Engineer: The target is an OmpH family outer membrane protein from a Saprospiraceae bacterium: MKHLFMVFFLFFIGFTMNGQKNITFINQQVENLEIQLVKKGEHLKLTTLQLEELSKIFNEKFERVQTVLAKYSVKSEVSKEMTKIEDEFTPKVESILTFNQRLALHNERKKPVKSSLE

The starting minibinder is: SSEEEKEKLAKILKNAIDALYEPARKVVKRKQTASGEEKEKLMNELQFLLMIVDALSSILKEVENQ

Folding the sequences together gives this model.
Amino acid sequence: MKHLFMVFFLFFIGFTMNGQKNITFINQQVENLEIQLVKKGEHLKLTTLQLEELSKIFNEKFERVQTVLAKYSVKSEVSKEMTKIEDEFTPKVESILTFNQRLALHNERKKPVKSSLE
Amino acid sequence: SSEEEKEKLAKILKNAIDALYEPARKVVKRKQTASGEEKEKLMNELQFLLMIVDALSSILKEVENQ
């Protein structure tokens, strides 16, 4: 139930942002990454240099996505190729981030109640 | 159960993502032969569809990591 409300909420946010014009795939990818980082601390937000480098990486990703959509017509092949793109570009994105930024993005995988260790 | 709810949501998200690739593919095909204002309109439509895919993919990653 809670996750279904989250899905509807994100659809609403997506429609609102699209109605503002000039929102691009690249800008959304960068903005989503910065939102995740700032949730963990304002000191973790992206620098100007990081924004420039990430914009280049996401532009390359966007071109690769278009190539897959132009080349493949079988649903399973499209899905498989999109997974390959994600696997290729995740490490490129993480290589731009600092150690502390990467640590902050990965912390949520472990629940805090289980991570109380000596 | 909470685990069954997570699995159902992940399946719904995967299906929604896959379903969005079909209209995105059609937009790319039309864009290949378009020019001028029509091509720009189709580019905007593609970017909107991919923004939705990206949002759903982010939710799916969160669901799978919990």
């Amino acid at each position: 139930m809670k996750h279904l409300f989250m899905v509807f909420f994100l659809f609403f946010i997506g429609f609102t942002m699209n109605g503002q014009k000039n929102i691009t795939f690249i800008n959304q990818q960068v903005e989503n990454l910065e939102i995740q980082l700032v949730k963990k601390g304002e000191h973790l937000k992206l620098t100007t240099l990081q924004l420039e480098e990430l914009s280049k990486i996401f532009n390359e990703k966007f071109e690769r996505v278009q190539t897959v959509l132009a080349k493949y017509s079988v649903k399973s092949e499209v899905s498989k190729e999109m997974t390959k793109i994600e696997d290729e570009f995740t490490p490129k994105v993480e290589s731009i981030l600092t150690f502390n930024q990467r640590l902050a993005l990965h912390n949520e995988r472990k629940k805090p109640v289980k991570s109380s260790l000596e | 159960s909470s685990e069954e709810e997570k699995e159902k949501l992940a399946k719904i998200l995967k299906n929604a993502i896959d379903a969005l690739y079909e209209p995105a593919r059609k937009v790319v095909k039309r864009k290949q032969t378009a020019s001028g204002e029509e091509k720009e309109k189709l580019m905007n439509e593609l970017q909107f569809l991919l923004m939705i895919v990206d949002a759903l993919s982010s939710i799916l990653k969160e669901v799978e990591n919990q």

All the structures and binding outcomes we discuss come from computation, and none has been measured.

What happens with threonine in place of Ile12, a first-helix binder residue with no lasting target contact?

Analyst: Computed binding is essentially unchanged, so the parent sequence stays. Threonine finds no partner either, and binder Asp18 stops resting against target Lys75 at no apparent cost.

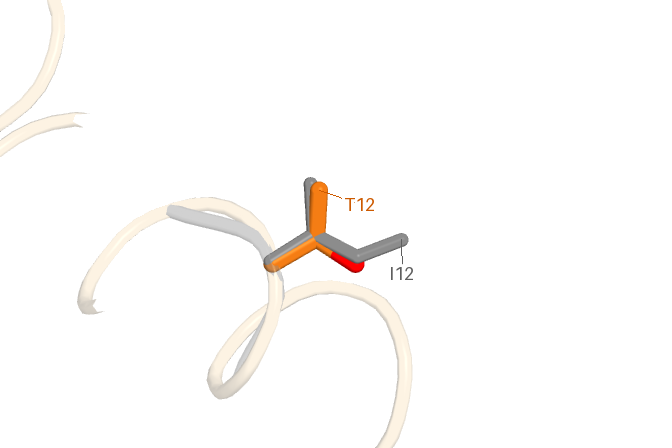
Threonine in place of Ile12, with the old binder overlaid on the new pose; close-ups show old side chains in gray, new ones in orange and target residues in blue, though none is near enough here. In every panel, a dashed line is a polar contact in that particular model; the text follows the consensus of the predictions, so the two can differ.

Engineer: Ala24, in the same helix, sits against target Leu69. What about glycine in its place?

Analyst: That is predicted to destabilize the complex and is dropped. Glycine only grazes Leu69, and binder Lys61 loses its salt bridge to target Glu86. Removing the methyl group probably costs both hydrophobic contact and helix stability.

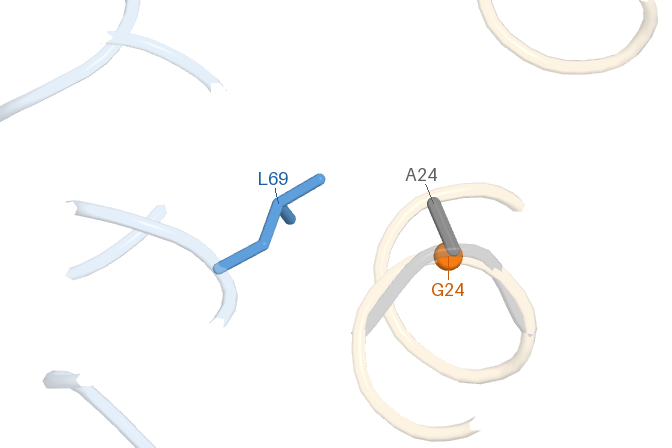
Glycine in place of Ala24, beside target Leu69.

Engineer: Take phenylalanine in place of Ser2, histidine in place of Gln47 and glutamine in place of Ile52. Ser2 has no partner, and Ile52 touches target Phe11. Gln47 meets target Thr24, Phe25 and Phe62 and hydrogen-bonds to the Phe25 backbone.

Analyst: Computed binding goes up, and this mutant becomes the parent sequence. His47 keeps the hydrogen bond and the packing with Thr24 and Phe62, while Phe2 and Gln52 make no stable contacts. Binder Tyr21 gains target Leu69, and binder Lys61 loses its salt bridge. A polar ring may suit position 47, but no single mutation can take the credit.

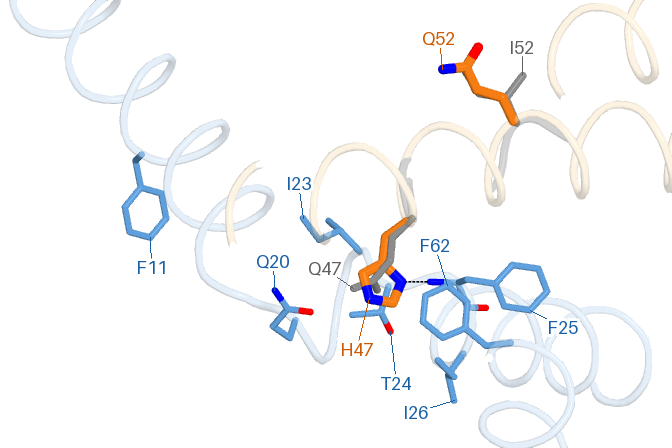
Histidine in place of Gln47 and glutamine in place of Ile52, with target residues including Phe11, Thr24, Phe25 and Phe62.

Engineer: Ser57, in the binder's second helix, has no regular partner. How does lysine fare in its place?

Analyst: It is predicted to stabilize the complex and joins the parent sequence. Lys57 lies along target Glu86 and forms a salt bridge with it. Lysine's reach and positive charge likely supply what serine cannot.

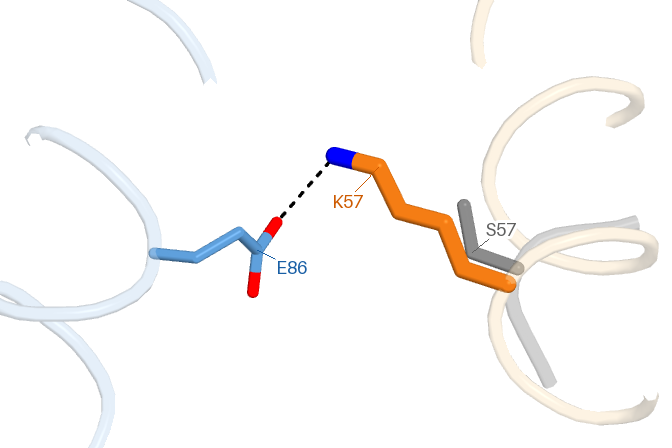
Lysine in place of Ser57, with target Glu86.

Engineer: And glycine in place of Asp18, which hydrogen-bonds to target Ser79?

Analyst: Computed binding holds level, and the parent sequence stands. Glycine loses the bond and merely brushes target Lys75, suggesting that the bond contributes little.

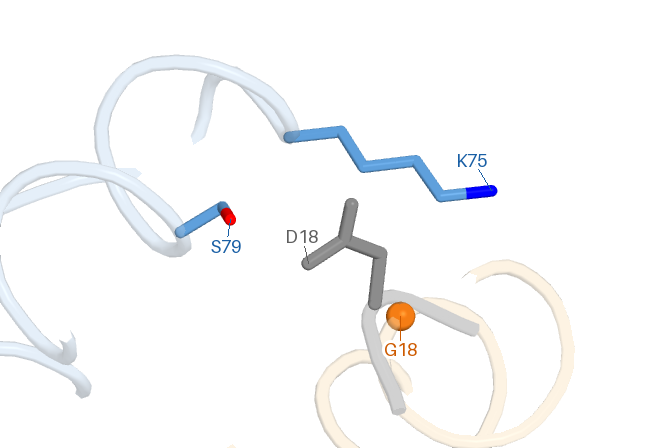
Glycine in place of Asp18, near target Lys75 and Ser79.

Engineer: Consider isoleucine in place of Lys29, lysine in place of Met51 and methionine in place of Lys57. Lys29 touches target Ala70 and hydrogen-bonds to its backbone. Met51 covers target Ile23, Thr24, Phe25 and Gln28, and Lys57 pairs with Glu86.

Analyst: Computed binding goes down, so none is kept. Ile29 loses Ala70, and Met57 touches Glu86 without a salt bridge. Lys51 keeps Phe25 and hydrogen-bonds to Gln28, but gives up Ile23 and Thr24. Binder His47 also trades its backbone hydrogen bond for packing against Phe25. Several of these losses could contribute.

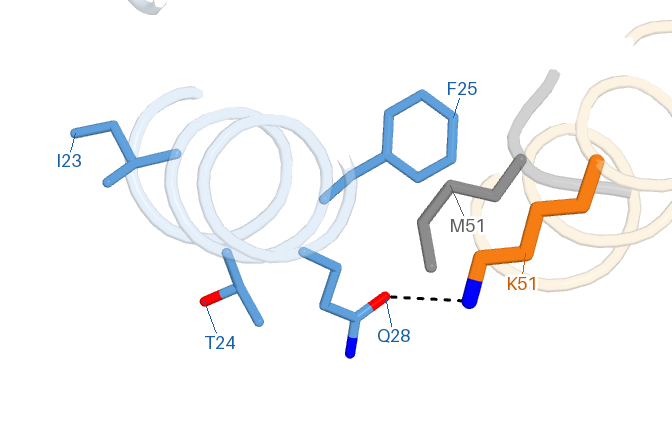
Lysine in place of Met51, with target Ile23, Thr24, Phe25 and Gln28.

Engineer: Binder Leu50 nestles against target Phe25, Phe62 and Val65. What does glutamate do in its place?

Analyst: It is predicted to destabilize the complex severely and is discarded. No reliable binding arrangement emerges, so there are no new contacts to read. Burying a negative charge among those hydrophobic side chains would probably mean stripping away its water with little in return.

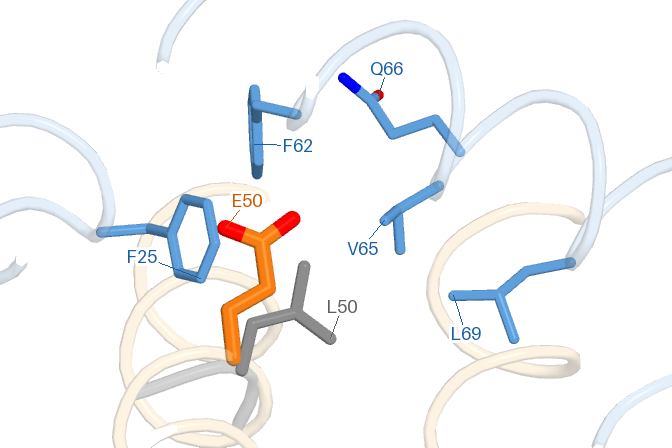
Glutamate in place of Leu50, overlaid on the earlier pose, with target residues including Phe25, Phe62 and Val65.

Engineer: What about serine in place of Gln32, tryptophan in place of Glu40 and glutamine in place of Leu50? Gln32 skims target Ala70, Glu40 forms a salt bridge with target Lys21, and Leu50 fills that hydrophobic patch.

Analyst: Computed binding goes down sharply, and the parent sequence stays. The binder's placement is again uncertain. A polar residue at position 50 is a plausible cause, given the glutamate result, but the other mutations may share the blame.

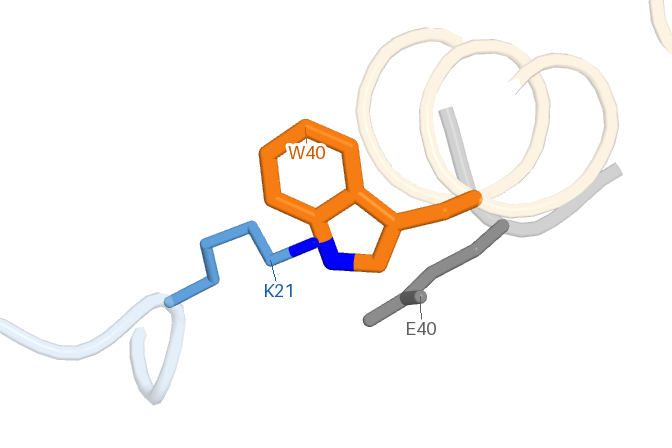
Tryptophan in place of Glu40, overlaid on the earlier pose, with target Lys21.

Engineer: Suppose the only mutation is tyrosine in place of Glu40, the partner of target Lys21.

Analyst: That mutant is predicted to destabilize the complex and is set aside. Tyr40 makes no sustained target contact, although binder Ala24 gains packing with target Leu69. The lost charge pair is the likely reason, since a neutral ring cannot replace it.

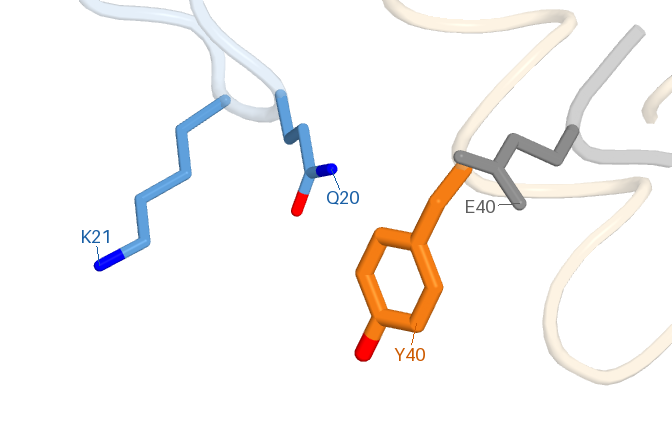
Tyrosine in place of Glu40, near target Gln20 and Lys21.

Engineer: Now take arginine in place of Lys29, arginine in place of Leu46 and leucine in place of His47. Lys29 bonds to target Ala70, Leu46 touches target Phe62 and Gln66, and His47 meets Thr24, Phe62 and the Phe25 backbone.

Analyst: Computed binding goes down steeply, and all three are dropped. There is no trustworthy pose to inspect. Arg46 would bring charge beside Phe62, and the Leu47 side chain cannot hydrogen-bond, but their effects cannot be separated.

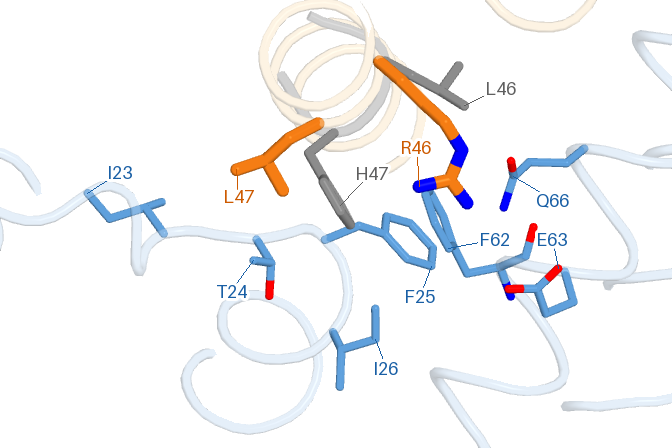
Leucine in place of His47 and arginine in place of Leu46, overlaid on the earlier pose, with target residues including Phe25, Phe62 and Gln66.

Engineer: How about isoleucine in place of Lys29 alone, at that contact with target Ala70?

Analyst: The prediction is about the same, so the parent sequence remains. Ile29 lets go of Ala70, while binder Val28 picks up target Gln66. The hydrogen bond looks dispensable, which points to Lys51, Met57 or both in the earlier mutant containing Ile29.

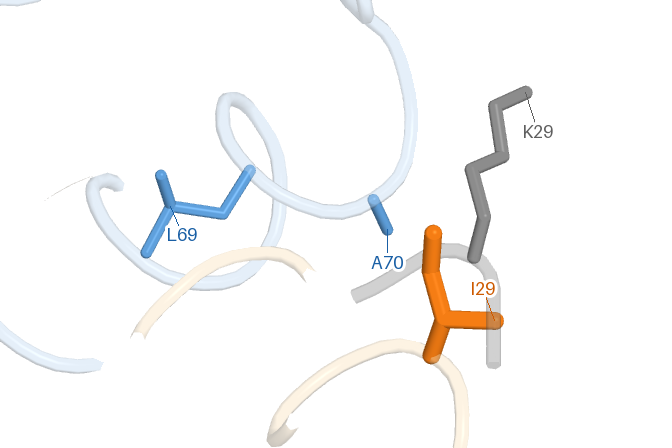
Isoleucine in place of Lys29, with target Leu69 and Ala70.

Engineer: What follows from glutamine in place of Asp18, alanine in place of Leu46 and histidine in place of Asp54? Asp18 bonds to target Ser79, Leu46 contacts Phe62 and Gln66, and Asp54 touches and hydrogen-bonds to target Gln29.

Analyst: Together they are predicted to destabilize the complex greatly, and none is retained. The pose is too uncertain to interpret. Since position 18 tolerates glycine, suspicion falls on the lost hydrophobic bulk at 46 or a disturbed hydrogen bond at 54.

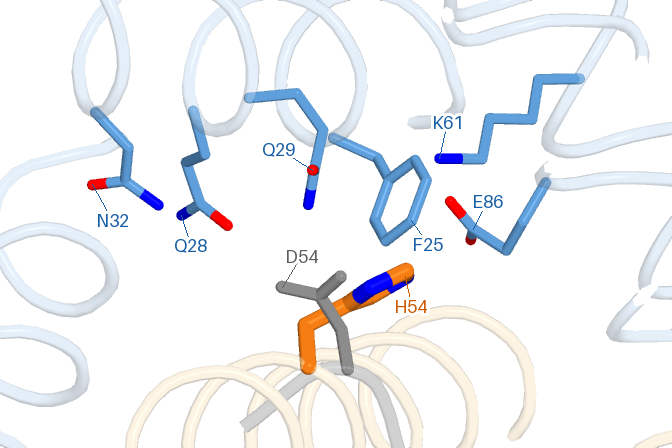
Histidine in place of Asp54, with target residues including Gln28, Gln29 and Asn32.

Engineer: And leucine in place of Lys57, which forms the salt bridge to target Glu86?

Analyst: Computed binding goes down, so lysine stays. Leucine hardly reaches Glu86, and the binder shifts. Its His47 loses the bond to the target's Phe25 backbone, and its Met51 loses target Thr24. As with methionine here, the missing charge may loosen the second helix's hold.

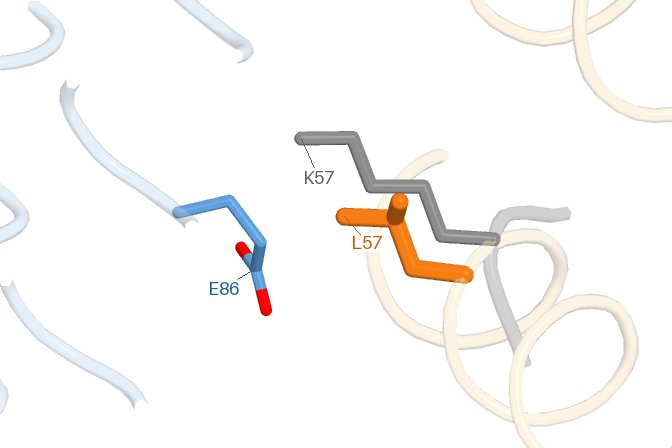
Leucine in place of Lys57, with target Glu86.

Engineer: Met51 lies against target Ile23, Thr24, Phe25 and Gln28. What does isoleucine do in its place?

Analyst: The mutation is predicted to stabilize the complex and enters the parent sequence. Ile51 touches the same residues, so the contacts alone don't explain the gain. A less flexible hydrophobic side chain may give up less freedom on binding.

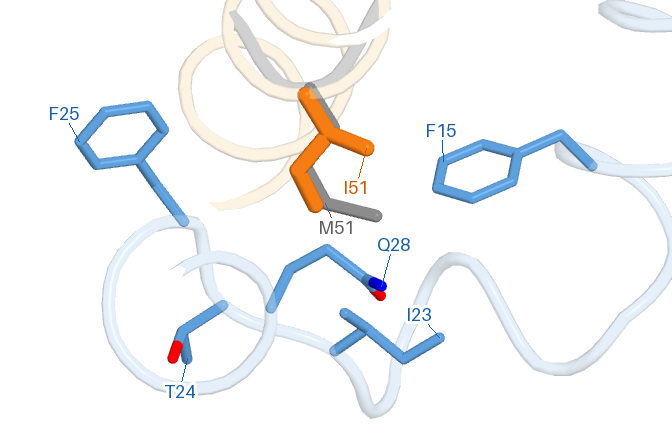
Isoleucine in place of Met51, with the old binder overlaid on the new pose and target residues including Ile23, Thr24, Phe25 and Gln28.

Engineer: What about isoleucine in place of Leu13, which has no persistent target contact?

Analyst: It leaves computed binding about where it is and isn't adopted. Ile13 also lacks a partner, as might be expected of so similar a side chain.

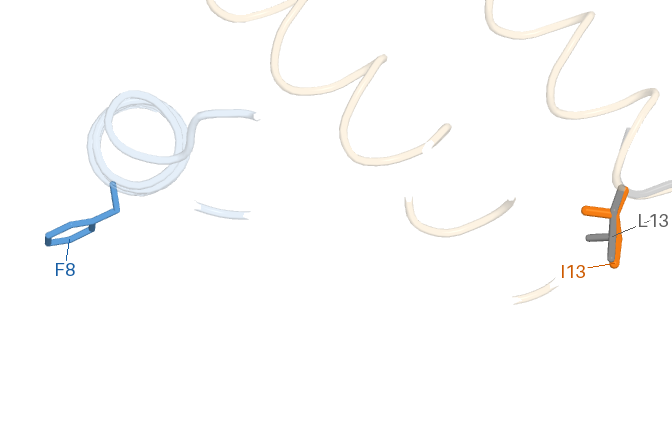
Isoleucine in place of Leu13, near target Phe8.

Engineer: Consider serine in place of Asp18, lysine in place of Ile51 and phenylalanine in place of Gln52. Asp18 now only grazes target Lys75 and Ser79, Ile51 covers Ile23, Thr24, Phe25 and Gln28, and Gln52 has no partner.

Analyst: Computed binding goes down a long way, and the parent sequence is kept. The pose shifts, with Ser18 bonding to Ser79 and Phe52 touching target Leu10. Lys51 retains Phe25 and Gln28 and bonds to the Ile23 backbone, but loses packing with Ile23 and Thr24. Both mutants with Lys51 fare worse, suggesting this site prefers a hydrophobic residue, though neither isolates it.

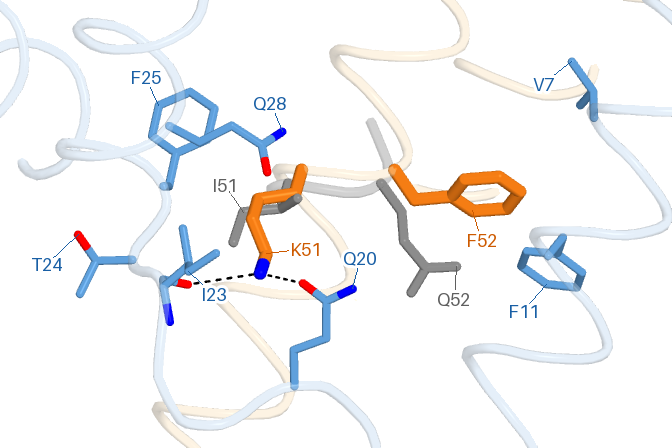
Lysine in place of Ile51 and phenylalanine in place of Gln52, with target residues including Ile23, Thr24, Phe25 and Gln28.

Engineer: How does valine fare in place of Ala24, against target Leu69?

Analyst: Valine is predicted to destabilize the complex, so alanine stays. Val24 still touches Leu69, and binder Ile12 and Leu56 gain target Met1 and Phe8, so the contacts offer no clear explanation. Valine may crowd the site, and like glycine it favors a helix less than alanine does.

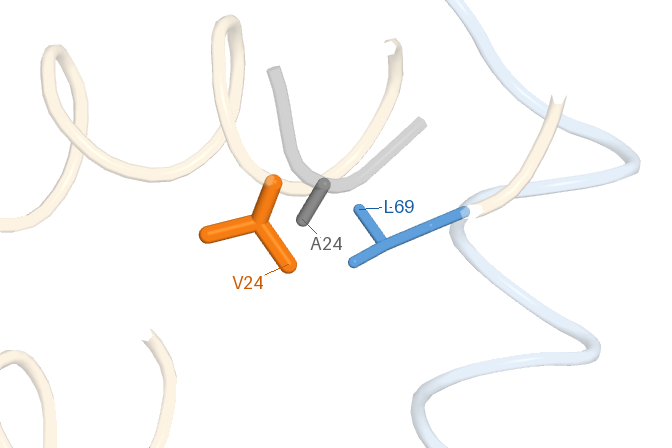
Valine in place of Ala24, beside target Leu69.

Engineer: His47 touches target Thr24 and Phe62 and bonds to the Phe25 backbone. What about threonine in its place?

Analyst: Computed binding goes down, and histidine is retained. Thr47 touches only Phe25, probably being too short to maintain the hydrogen bond. The pose moves, binder Ile51 loses Phe25, and binder Asp54 comes close to the like-charged target Glu86.

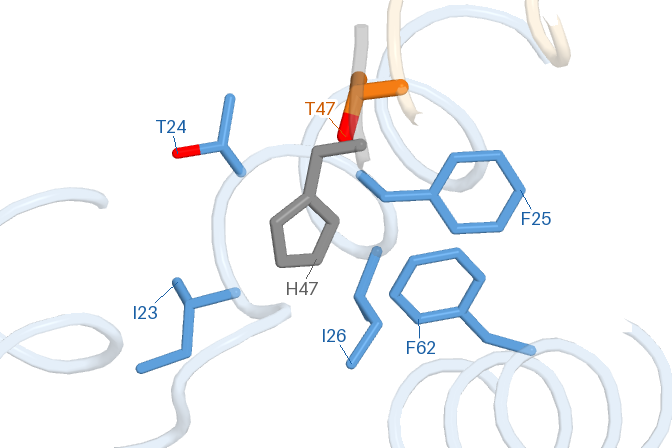
Threonine in place of His47, with target residues including Thr24, Phe25 and Phe62.

Engineer: And methionine in place of Gln52, which has no settled contact with the target?

Analyst: Computed binding shows no real change, so glutamine stays. Met52 finds no partner either, and binder Asp18 gains contact with target Lys75 without evident benefit.

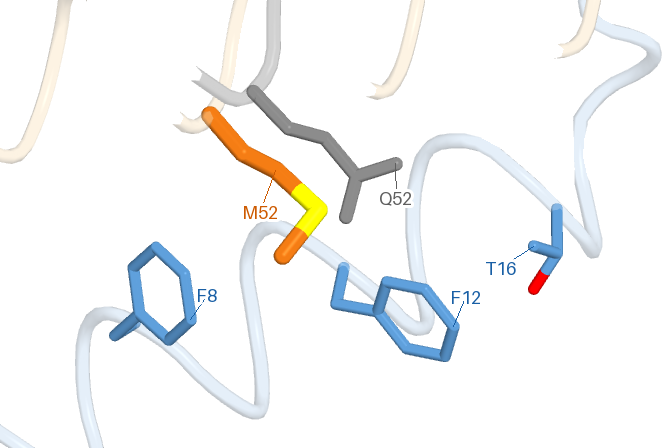
Methionine in place of Gln52, near target Phe8, Phe12 and Thr16.

Engineer: Which design comes out best overall?

Analyst: The parent sequence carrying Phe2, His47, Ile51, Gln52 and Lys57. Its computed binding is far above the starting design's, and its interface is predicted with confidence. Its sequence is: SFEEEKEKLAKILKNAIDALYEPARKVVKRKQTASGEEKEKLMNELHFLLIQVDALKSILKEVENQ

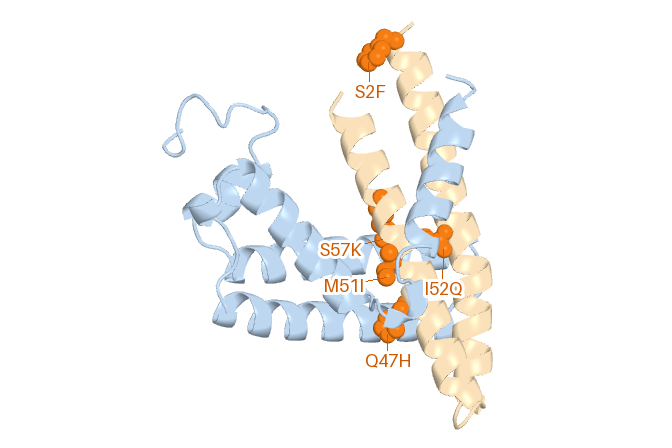
The final complex, with the target pale blue, the binder pale orange and side chains that differ from the start as orange spheres.

Engineer: What does this target want from a binder?

Analyst: The predictions favor a hydrophobic center on the second helix: Leu50 against target Phe25, Phe62 and Val65, Ile51 across Ile23, Thr24, Phe25 and Gln28, and probably Leu46 beside Phe62. Position 47 suits a polar side chain that reaches the Phe25 backbone, such as histidine.

Around that center, they favor Lys57 opposite target Glu86 and an acidic residue at 40 near target Lys21, although that second salt bridge isn't evident in the final pose. Asp54 bonds to target Gln29 but is never changed alone. On the first helix, Tyr21, Ala24, Arg25 and Val28 surround target Leu69, with alanine preferred at 24. Binder positions 12, 13, 18, 29 and 52 tolerate the single mutations tried.

The predictions argue against charge at 50 above all, and against glycine or valine at 24, threonine at 47, tyrosine at 40 and an uncharged residue at 57. Less directly, they also disfavor charged residues at 46 and 51.